# Editing an antibody Fv against GlmS

The target was glutamine--fructose-6-phosphate aminotransferase (GlmS) from Sulfurisphaera tokodaii.

Target sequence: VIEEIKNAERVIVIGAGTSYHAGLYFSIELNRLGINSLPVIASEYYNVRSKKGDLVFAISQSGETIDVLQGIRMMRNSGAKIISLTNVIESAIARESDYKIYMRAGPEIGVAATKTFTTQLASILFILSVLKKENLKKMEK

Starting heavy (HC) and light (LC) chains, each numbered sequentially: VH: EVQLVQSGAEVKKPGATVKISCKVSGGTFSSYAIHWVQQAPGKGLEWMGRINPSGGYTYYNQKFKDKATITADKSTDTAYMELSSLRSEDTAVYFCARGTYSGWTAPDYFDYWGQGTLVTVSS VL: DIQMTQSPSSVSASVGDRVTITCKASQGIDSYVAWYQQKPGKAPKLLIYAADSLQSGVPSRFSGSGSGTDFTLTISSLQPEDFATYYCQQYDSYTFGGGTKVEIK

Modelled complex:
Amino acid sequence: VIEEIKNAERVIVIGAGTSYHAGLYFSIELNRLGINSLPVIASEYYNVRSKKGDLVFAISQSGETIDVLQGIRMMRNSGAKIISLTNVIESAIARESDYKIYMRAGPEIGVAATKTFTTQLASILFILSVLKKENLKKMEK
Amino acid sequence: EVQLVQSGAEVKKPGATVKISCKVSGGTFSSYAIHWVQQAPGKGLEWMGRINPSGGYTYYNQKFKDKATITADKSTDTAYMELSSLRSEDTAVYFCARGTYSGWTAPDYFDYWGQGTLVTVSS
Amino acid sequence: DIQMTQSPSSVSASVGDRVTITCKASQGIDSYVAWYQQKPGKAPKLLIYAADSLQSGVPSRFSGSGSGTDFTLTISSLQPEDFATYYCQQYDSYTFGGGTKVEIK
Repeated sequence: VIEEIKNAERVIVIGAGTSYHAGLYFSIELNRLGINSLPVIASEYYNVRSKKGDLVFAISQSGETIDVLQGIRMMRNSGAKIISLTNVIESAIARESDYKIYMRAGPEIGVAATKTFTTQLASILFILSVLKKENLKKMEK
Repeated sequence: EVQLVQSGAEVKKPGATVKISCKVSGGTFSSYAIHWVQQAPGKGLEWMGRINPSGGYTYYNQKFKDKATITADKSTDTAYMELSSLRSEDTAVYFCARGTYSGWTAPDYFDYWGQGTLVTVSS
Repeated sequence: DIQMTQSPSSVSASVGDRVTITCKASQGIDSYVAWYQQKPGKAPKLLIYAADSLQSGVPSRFSGSGSGTDFTLTISSLQPEDFATYYCQQYDSYTFGGGTKVEIK
């Protein structure tokens, strides 16, 4: 997954609602690292022209968010590769993705939407920390 | 398995109207656009138009916008194409095909096809 | 309108032959190309999408290549069930090539 992000010509980050906001943060931080990134509101996926070389990072806790699913279907039609960030194995979005990241939710039972956003951010922060570590290694050269 | 089953062959006189049905099974009907493609006898394929079954939004090839009317019925998972003012050059096999998502814009390709419906227009 | 010029219009070949079919778009269409196979009396069947992505269930002897304006479908070793007509399609605005009939020699 990290190599795919580093090698992408552009990282399109798609999500709905709170997942869009998590994706926006991710996209901003990717751009700060010199990785070209475009955040996309899932309901407006049709405004984006994807291309081969794009990597689509799809954020959906359930893996069933309809606008995200429709967006990745459209973007795959251009030859783009899909990474999903979900919490449900074998969800529609996960099954239709080339690469899959599953969020590690704690054992707690509570307000699912709030915990979902927190686990999305934790997963994003982990990915960013690995990418930042890779950048520091490059700077040593 | 996704299947698209079309209505049977029709023989019509010039000036008549025909309505072809395309029943979709084995998937979520409203999640995928339905496209229509003409194939005249011994000829290639020509895209006619599409419908987004969720909202009923249609998009036509300019050549067919005054000939074809595409509709969908979500309660029966069936798309329809009506051809009006039939002429002999409308004699063709008409296919319905399923797209890969339900948006109203390109890009989309057709992963499942109906068996085709022959419409013959003769006097 | 984006025109797809497909060539050749027909090819006569034997089992085991390598067959190459080309399509040229009148303007750049990135990789928005599909290839379909059609047998007499049957509906087209999707083989390739996004210029070079093989549809599930399609034999690996089929491959696609190209981007921009020039696209190729290749059958590496022709089989008896491959005698059919093949169509390219650009799906930026939905036009088909004229078709290529692959016939037994």

All structures and effects described here came from computation, not from experiment.

## Step 1: HC 32 and 107, LC 91

Put simply, HC Y32→D, HC P107→N and LC Y91→T were predicted to make the binder stick far less tightly. HC Y32 had packed against and hydrogen-bonded to target R73. HC P107 had rested on target M74, and both it and LC Y91 had hydrogen-bonded to target N77. The variant could not be placed reliably, perhaps because three contacting rings were removed at once. The starting design remained the baseline.

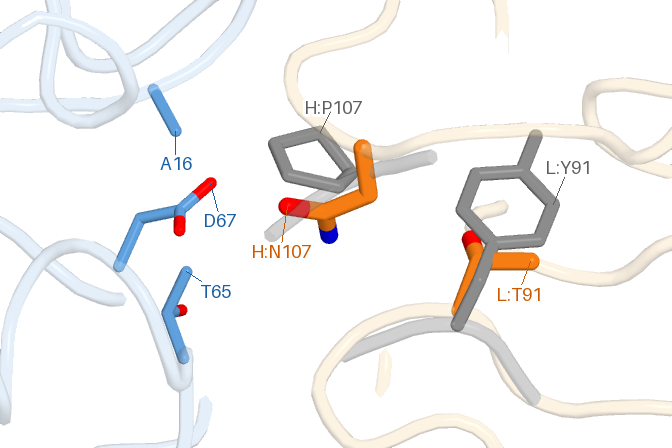
HC P107→N and LC Y91→T, with the old binder overlaid on the new pose, old side chains gray, new ones orange, and target A16, T65 and D67 blue. Throughout, dashed lines are the polar contacts of just the one model drawn; the text counts only contacts that most of the models share.

## Step 2: HC 57 and 109

HC Y57→S and HC Y109→W, applied to the baseline, yielded a far looser predicted binder and were dropped. HC Y57 had made no stable contact, whereas HC Y109 had lain against target N77. The larger tryptophan may not have fitted there, although no trustworthy pose emerged to check this.

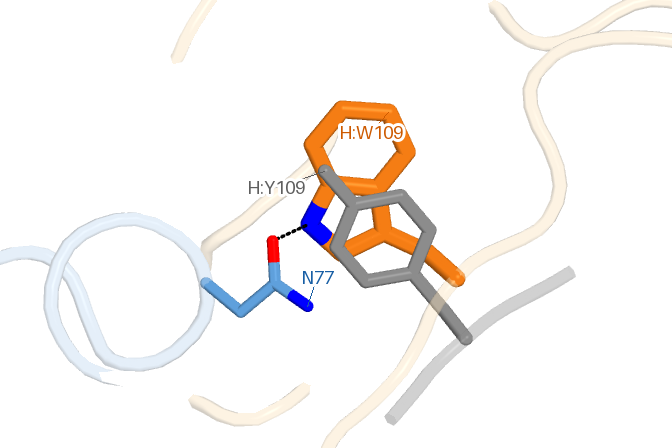
HC Y109→W beside target N77.

## Step 3: HC 32, LC 30 and 31

With HC Y32→D, LC D30→W and LC S31→Y, the modelled complex seemed far more loosely bound. The edits removed the tyrosine on target R73 and an aspartate salt-bridged to target R49, and enlarged a serine that had grazed target K52 and S78. The binder's placement became uncertain, and none was kept.

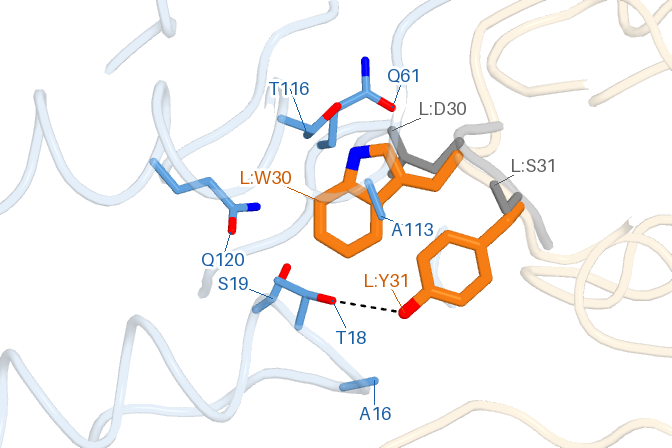
LC D30→W and LC S31→Y near target residues including T18, Q61 and T116, with the old binder overlaid on the new pose.

## Step 4: HC 57 and 104, LC 50

After HC Y57→S, HC W104→Y and LC A50→G, predicted binding improved. HC Y104 packed against target Y46, where tryptophan had found no lasting partner. HC 57 still made no stable contact, and LC 50 kept its backbone hydrogen bond to target K52. Nearby, LC S31 gained a hydrogen bond to the backbone of target S78, and LC D52 packed against target K52.

The new aromatic pairing was a plausible contributor, though it was not isolated. The tolerance of HC S57 also implicated HC W109 in step 2. This design became the baseline.

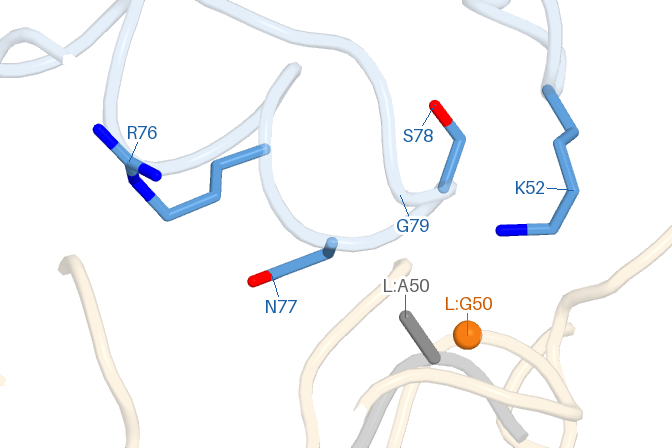
LC A50→G with target K52 and R76 to G79.

## Step 5: LC 28, 50 and 93

LC G28→S, LC G50→A and LC S93→D were predicted to make the binder stick slightly more tightly. The restored alanine kept the backbone bond to target K52 and added packing against target S78, presumably through its methyl group. Neither other position engaged the target, and the contacts just gained by LC S31 and LC D52 disappeared, so the net gain had no clear source. All three edits entered the baseline.

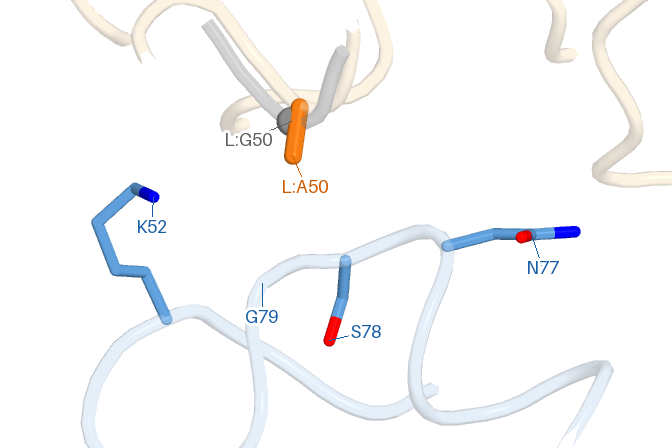
LC G50→A with target K52, N77, S78 and G79.

## Step 6: HC 59, LC 28

Applying HC Y59→S and LC S28→G yielded a binder predicted to be about equivalent to the baseline. Neither position held the target before or after. HC S102 gained another hydrogen bond to target Q70 without evident benefit, and the baseline stood.

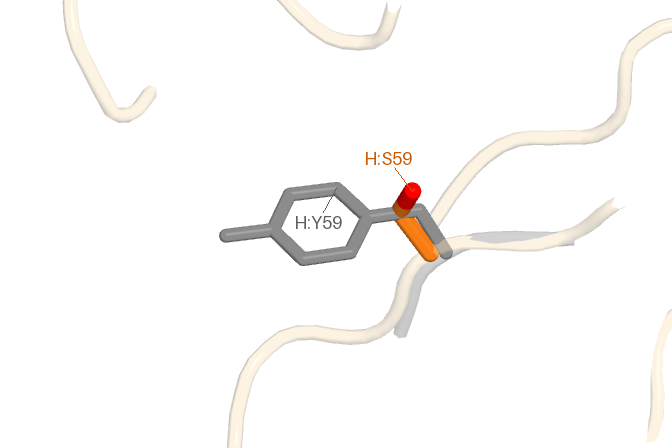
HC Y59→S, with no target residue close enough to draw.

## Step 7: HC 105, LC 53

With HC T105→P and LC S53→D, the modelled complex seemed about as tightly bound. HC 105 remained unengaged, while LC 53 went from brushing target K52 to forming a salt bridge with it. Contacts with target K52, N77 and S78 were also gained elsewhere, but HC S31 lost its backbone bond to target Q70. These changes may have offset each other, and neither edit was retained.

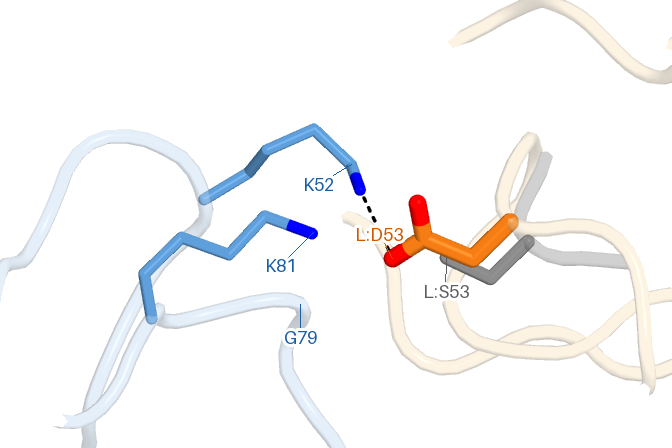
LC S53→D with target K52, G79 and K81.

## Step 8: HC 105, LC 28 and 53

After HC T105→K, LC S28→G and LC S53→D, predicted binding remained comparable. Of the three new residues, only LC D53 engaged the target, again pairing with K52. That lysine already had LC D52 as a partner, so a second carboxylate perhaps added little. The baseline was unchanged.

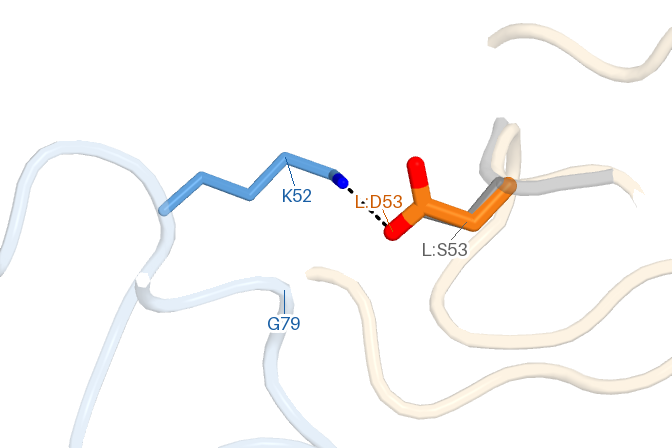
LC S53→D with target K52 and G79.

## Step 9: HC 59 and 106, LC 28

HC Y59→S, HC A106→S and LC S28→G were predicted to leave the binder sticking much as before. HC 106 gave up a glancing contact with target M74, and the other two positions stayed unengaged. The extra bond from HC S102 to target Q70 appeared, while some packing against target R73, N77 and S78 was lost. The edits were set aside.

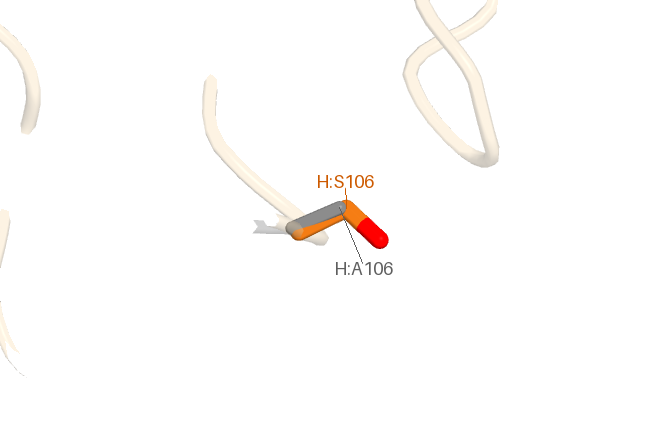
HC A106→S, with no target residue near enough to show.

## Step 10: LC 24 and 33

LC K24→R and LC V33→L yielded a binder computed to be on a par with the baseline. Both edits were conservative, and neither position touched the target consistently before or after. Neither was carried forward.

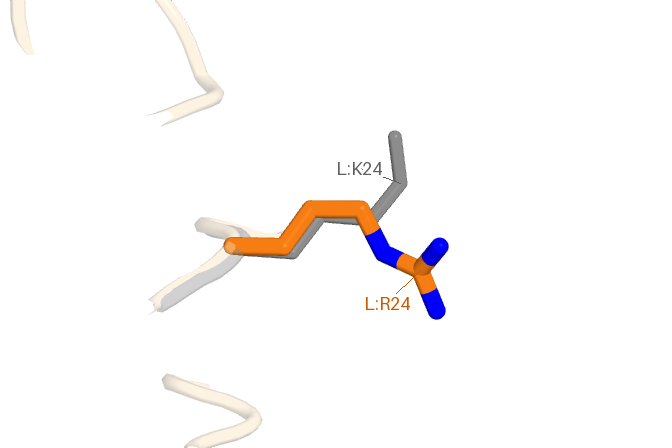
LC K24→R, with no target residue within drawing range.

## Step 11: HC 28, LC 33 and 53

With HC T28→E, LC V33→L and LC S53→D, the modelled complex seemed slightly more tightly bound. LC D53 formed its salt bridge to target K52, and hydrogen bonds appeared from HC S102 to target Q70 and from LC S31 to the backbone of target S78.

Neither HC 28 nor LC 33 made a stable contact, and both LC edits had featured in neutral steps. The glutamate may have added longer-range attraction to this basic surface, but no single edit could be credited. The trio joined the baseline.

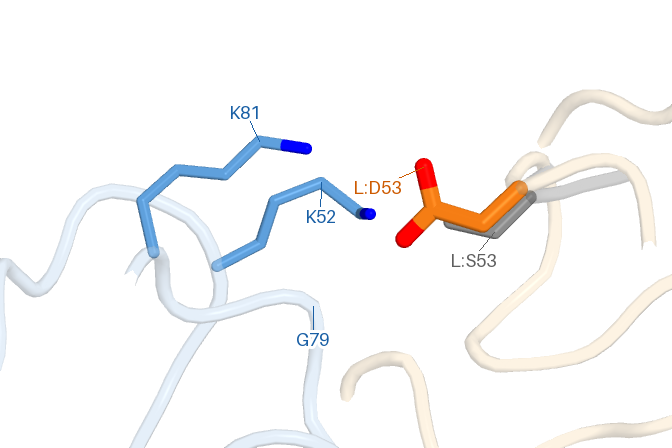
LC S53→D beside target K52, G79 and K81.

## Step 12: HC 59, LC 24 and 28

After HC Y59→S, LC K24→Q and LC S28→D, computed binding stayed about the same. None of these positions engaged the target, and LC S31 lost its bond to target S78. Making the binder more negative was apparently not enough, and the baseline held.

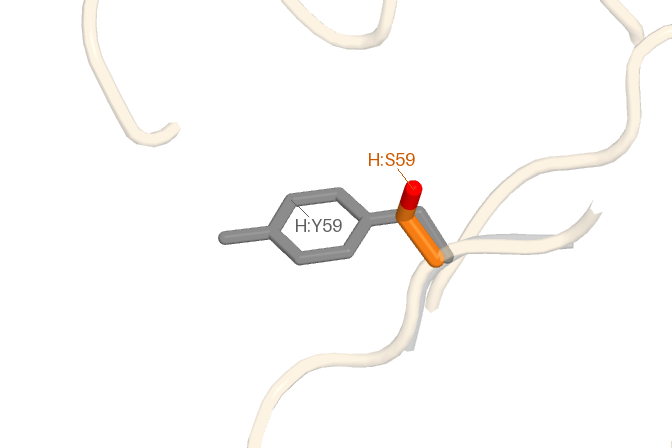
HC Y59→S, with no target residue near enough to appear.

## Step 13: LC 29

LC I29→W was predicted to make the binder stick far less tightly. Isoleucine had only skimmed target R49, and tryptophan made no lasting contact. Yet HC Y101 lost its packing against target R73, and HC S102 and HC G103 each lost a hydrogen bond to target Q70. New HC contacts with target Y46, R49 and R73 did not compensate.

This position usually points inward to support its loop, so the bulky ring may have distorted the loop and shifted the binder. The edit was discarded.

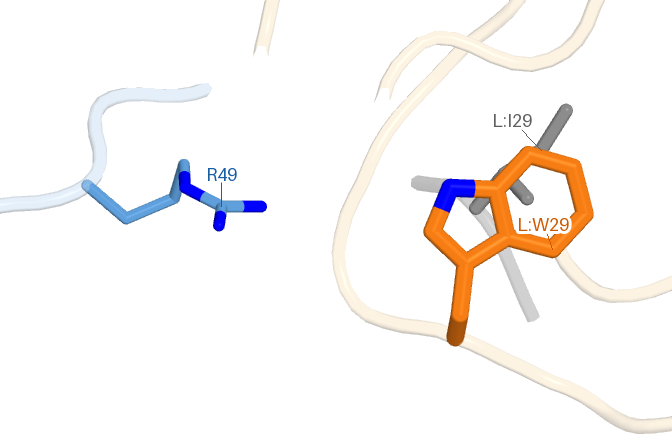
LC I29→W with target R49.

## Step 14: LC 30

LC D30→W, applied alone, yielded a far looser predicted binder. The salt bridge to target R49 gave way to packing against target K51. Despite some gains elsewhere, HC Y101 came off target Y45, and the same two bonds to target Q70 were lost. An aromatic ring apparently could not replace the charge pair, consistent with step 3. The baseline was kept.

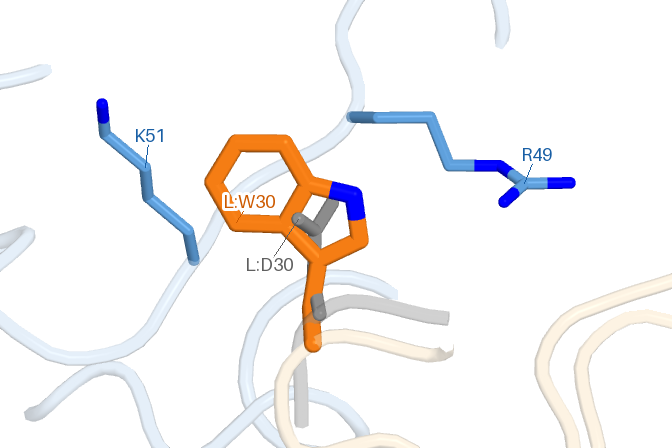
LC D30→W with target R49 and K51.

## The resulting design

The best design came from step 11 and was predicted to bind far better than the start. It carried T28→E, Y57→S and W104→Y on HC, and G28→S, V33→L, S53→D and S93→D on LC.

Final sequence: VH: EVQLVQSGAEVKKPGATVKISCKVSGGEFSSYAIHWVQQAPGKGLEWMGRINPSGGSTYYNQKFKDKATITADKSTDTAYMELSSLRSEDTAVYFCARGTYSGYTAPDYFDYWGQGTLVTVSS VL: DIQMTQSPSSVSASVGDRVTITCKASQSIDSYLAWYQQKPGKAPKLLIYAADDLQSGVPSRFSGSGSGTDFTLTISSLQPEDFATYYCQQYDDYTFGGGTKVEIK

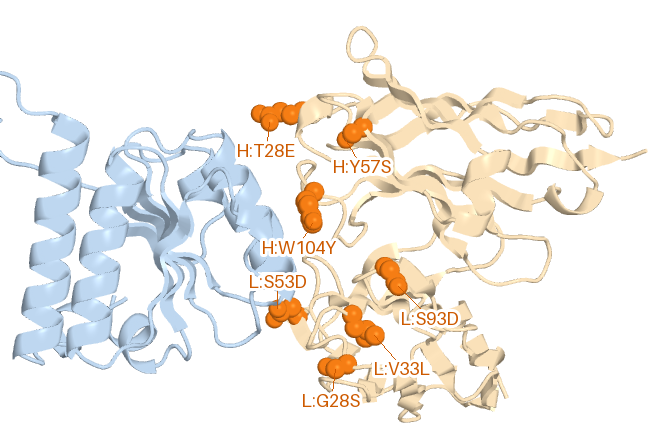
The whole final complex, with the target pale blue, the binder pale orange, and side chains differing from the start as orange spheres.

## What this target wanted

The predictions favored LC aspartates facing the target's basic loop: D30 and D92 against target R49, and D52 against target K52, with D53 a modest addition at most.

They also favored tyrosines, which can both pack and hydrogen-bond. HC Y32, Y101 and Y104 together covered target Y45, Y46, R73 and M74. HC Y109, LC Y32 and LC Y91 joined HC P107 around target N77. Small residues completed the interface, with HC S31, S102 and G103 bonding to target Q70, and LC S31 and A50 meeting target S78. Many of these positions were never varied.

The predictions most clearly disfavored tryptophan at LC 29 or LC 30, and probably at HC 109. Replacing HC Y32, HC P107 and LC Y91 together with small polar residues also fared badly, whereas edits confined to noncontacting positions changed little.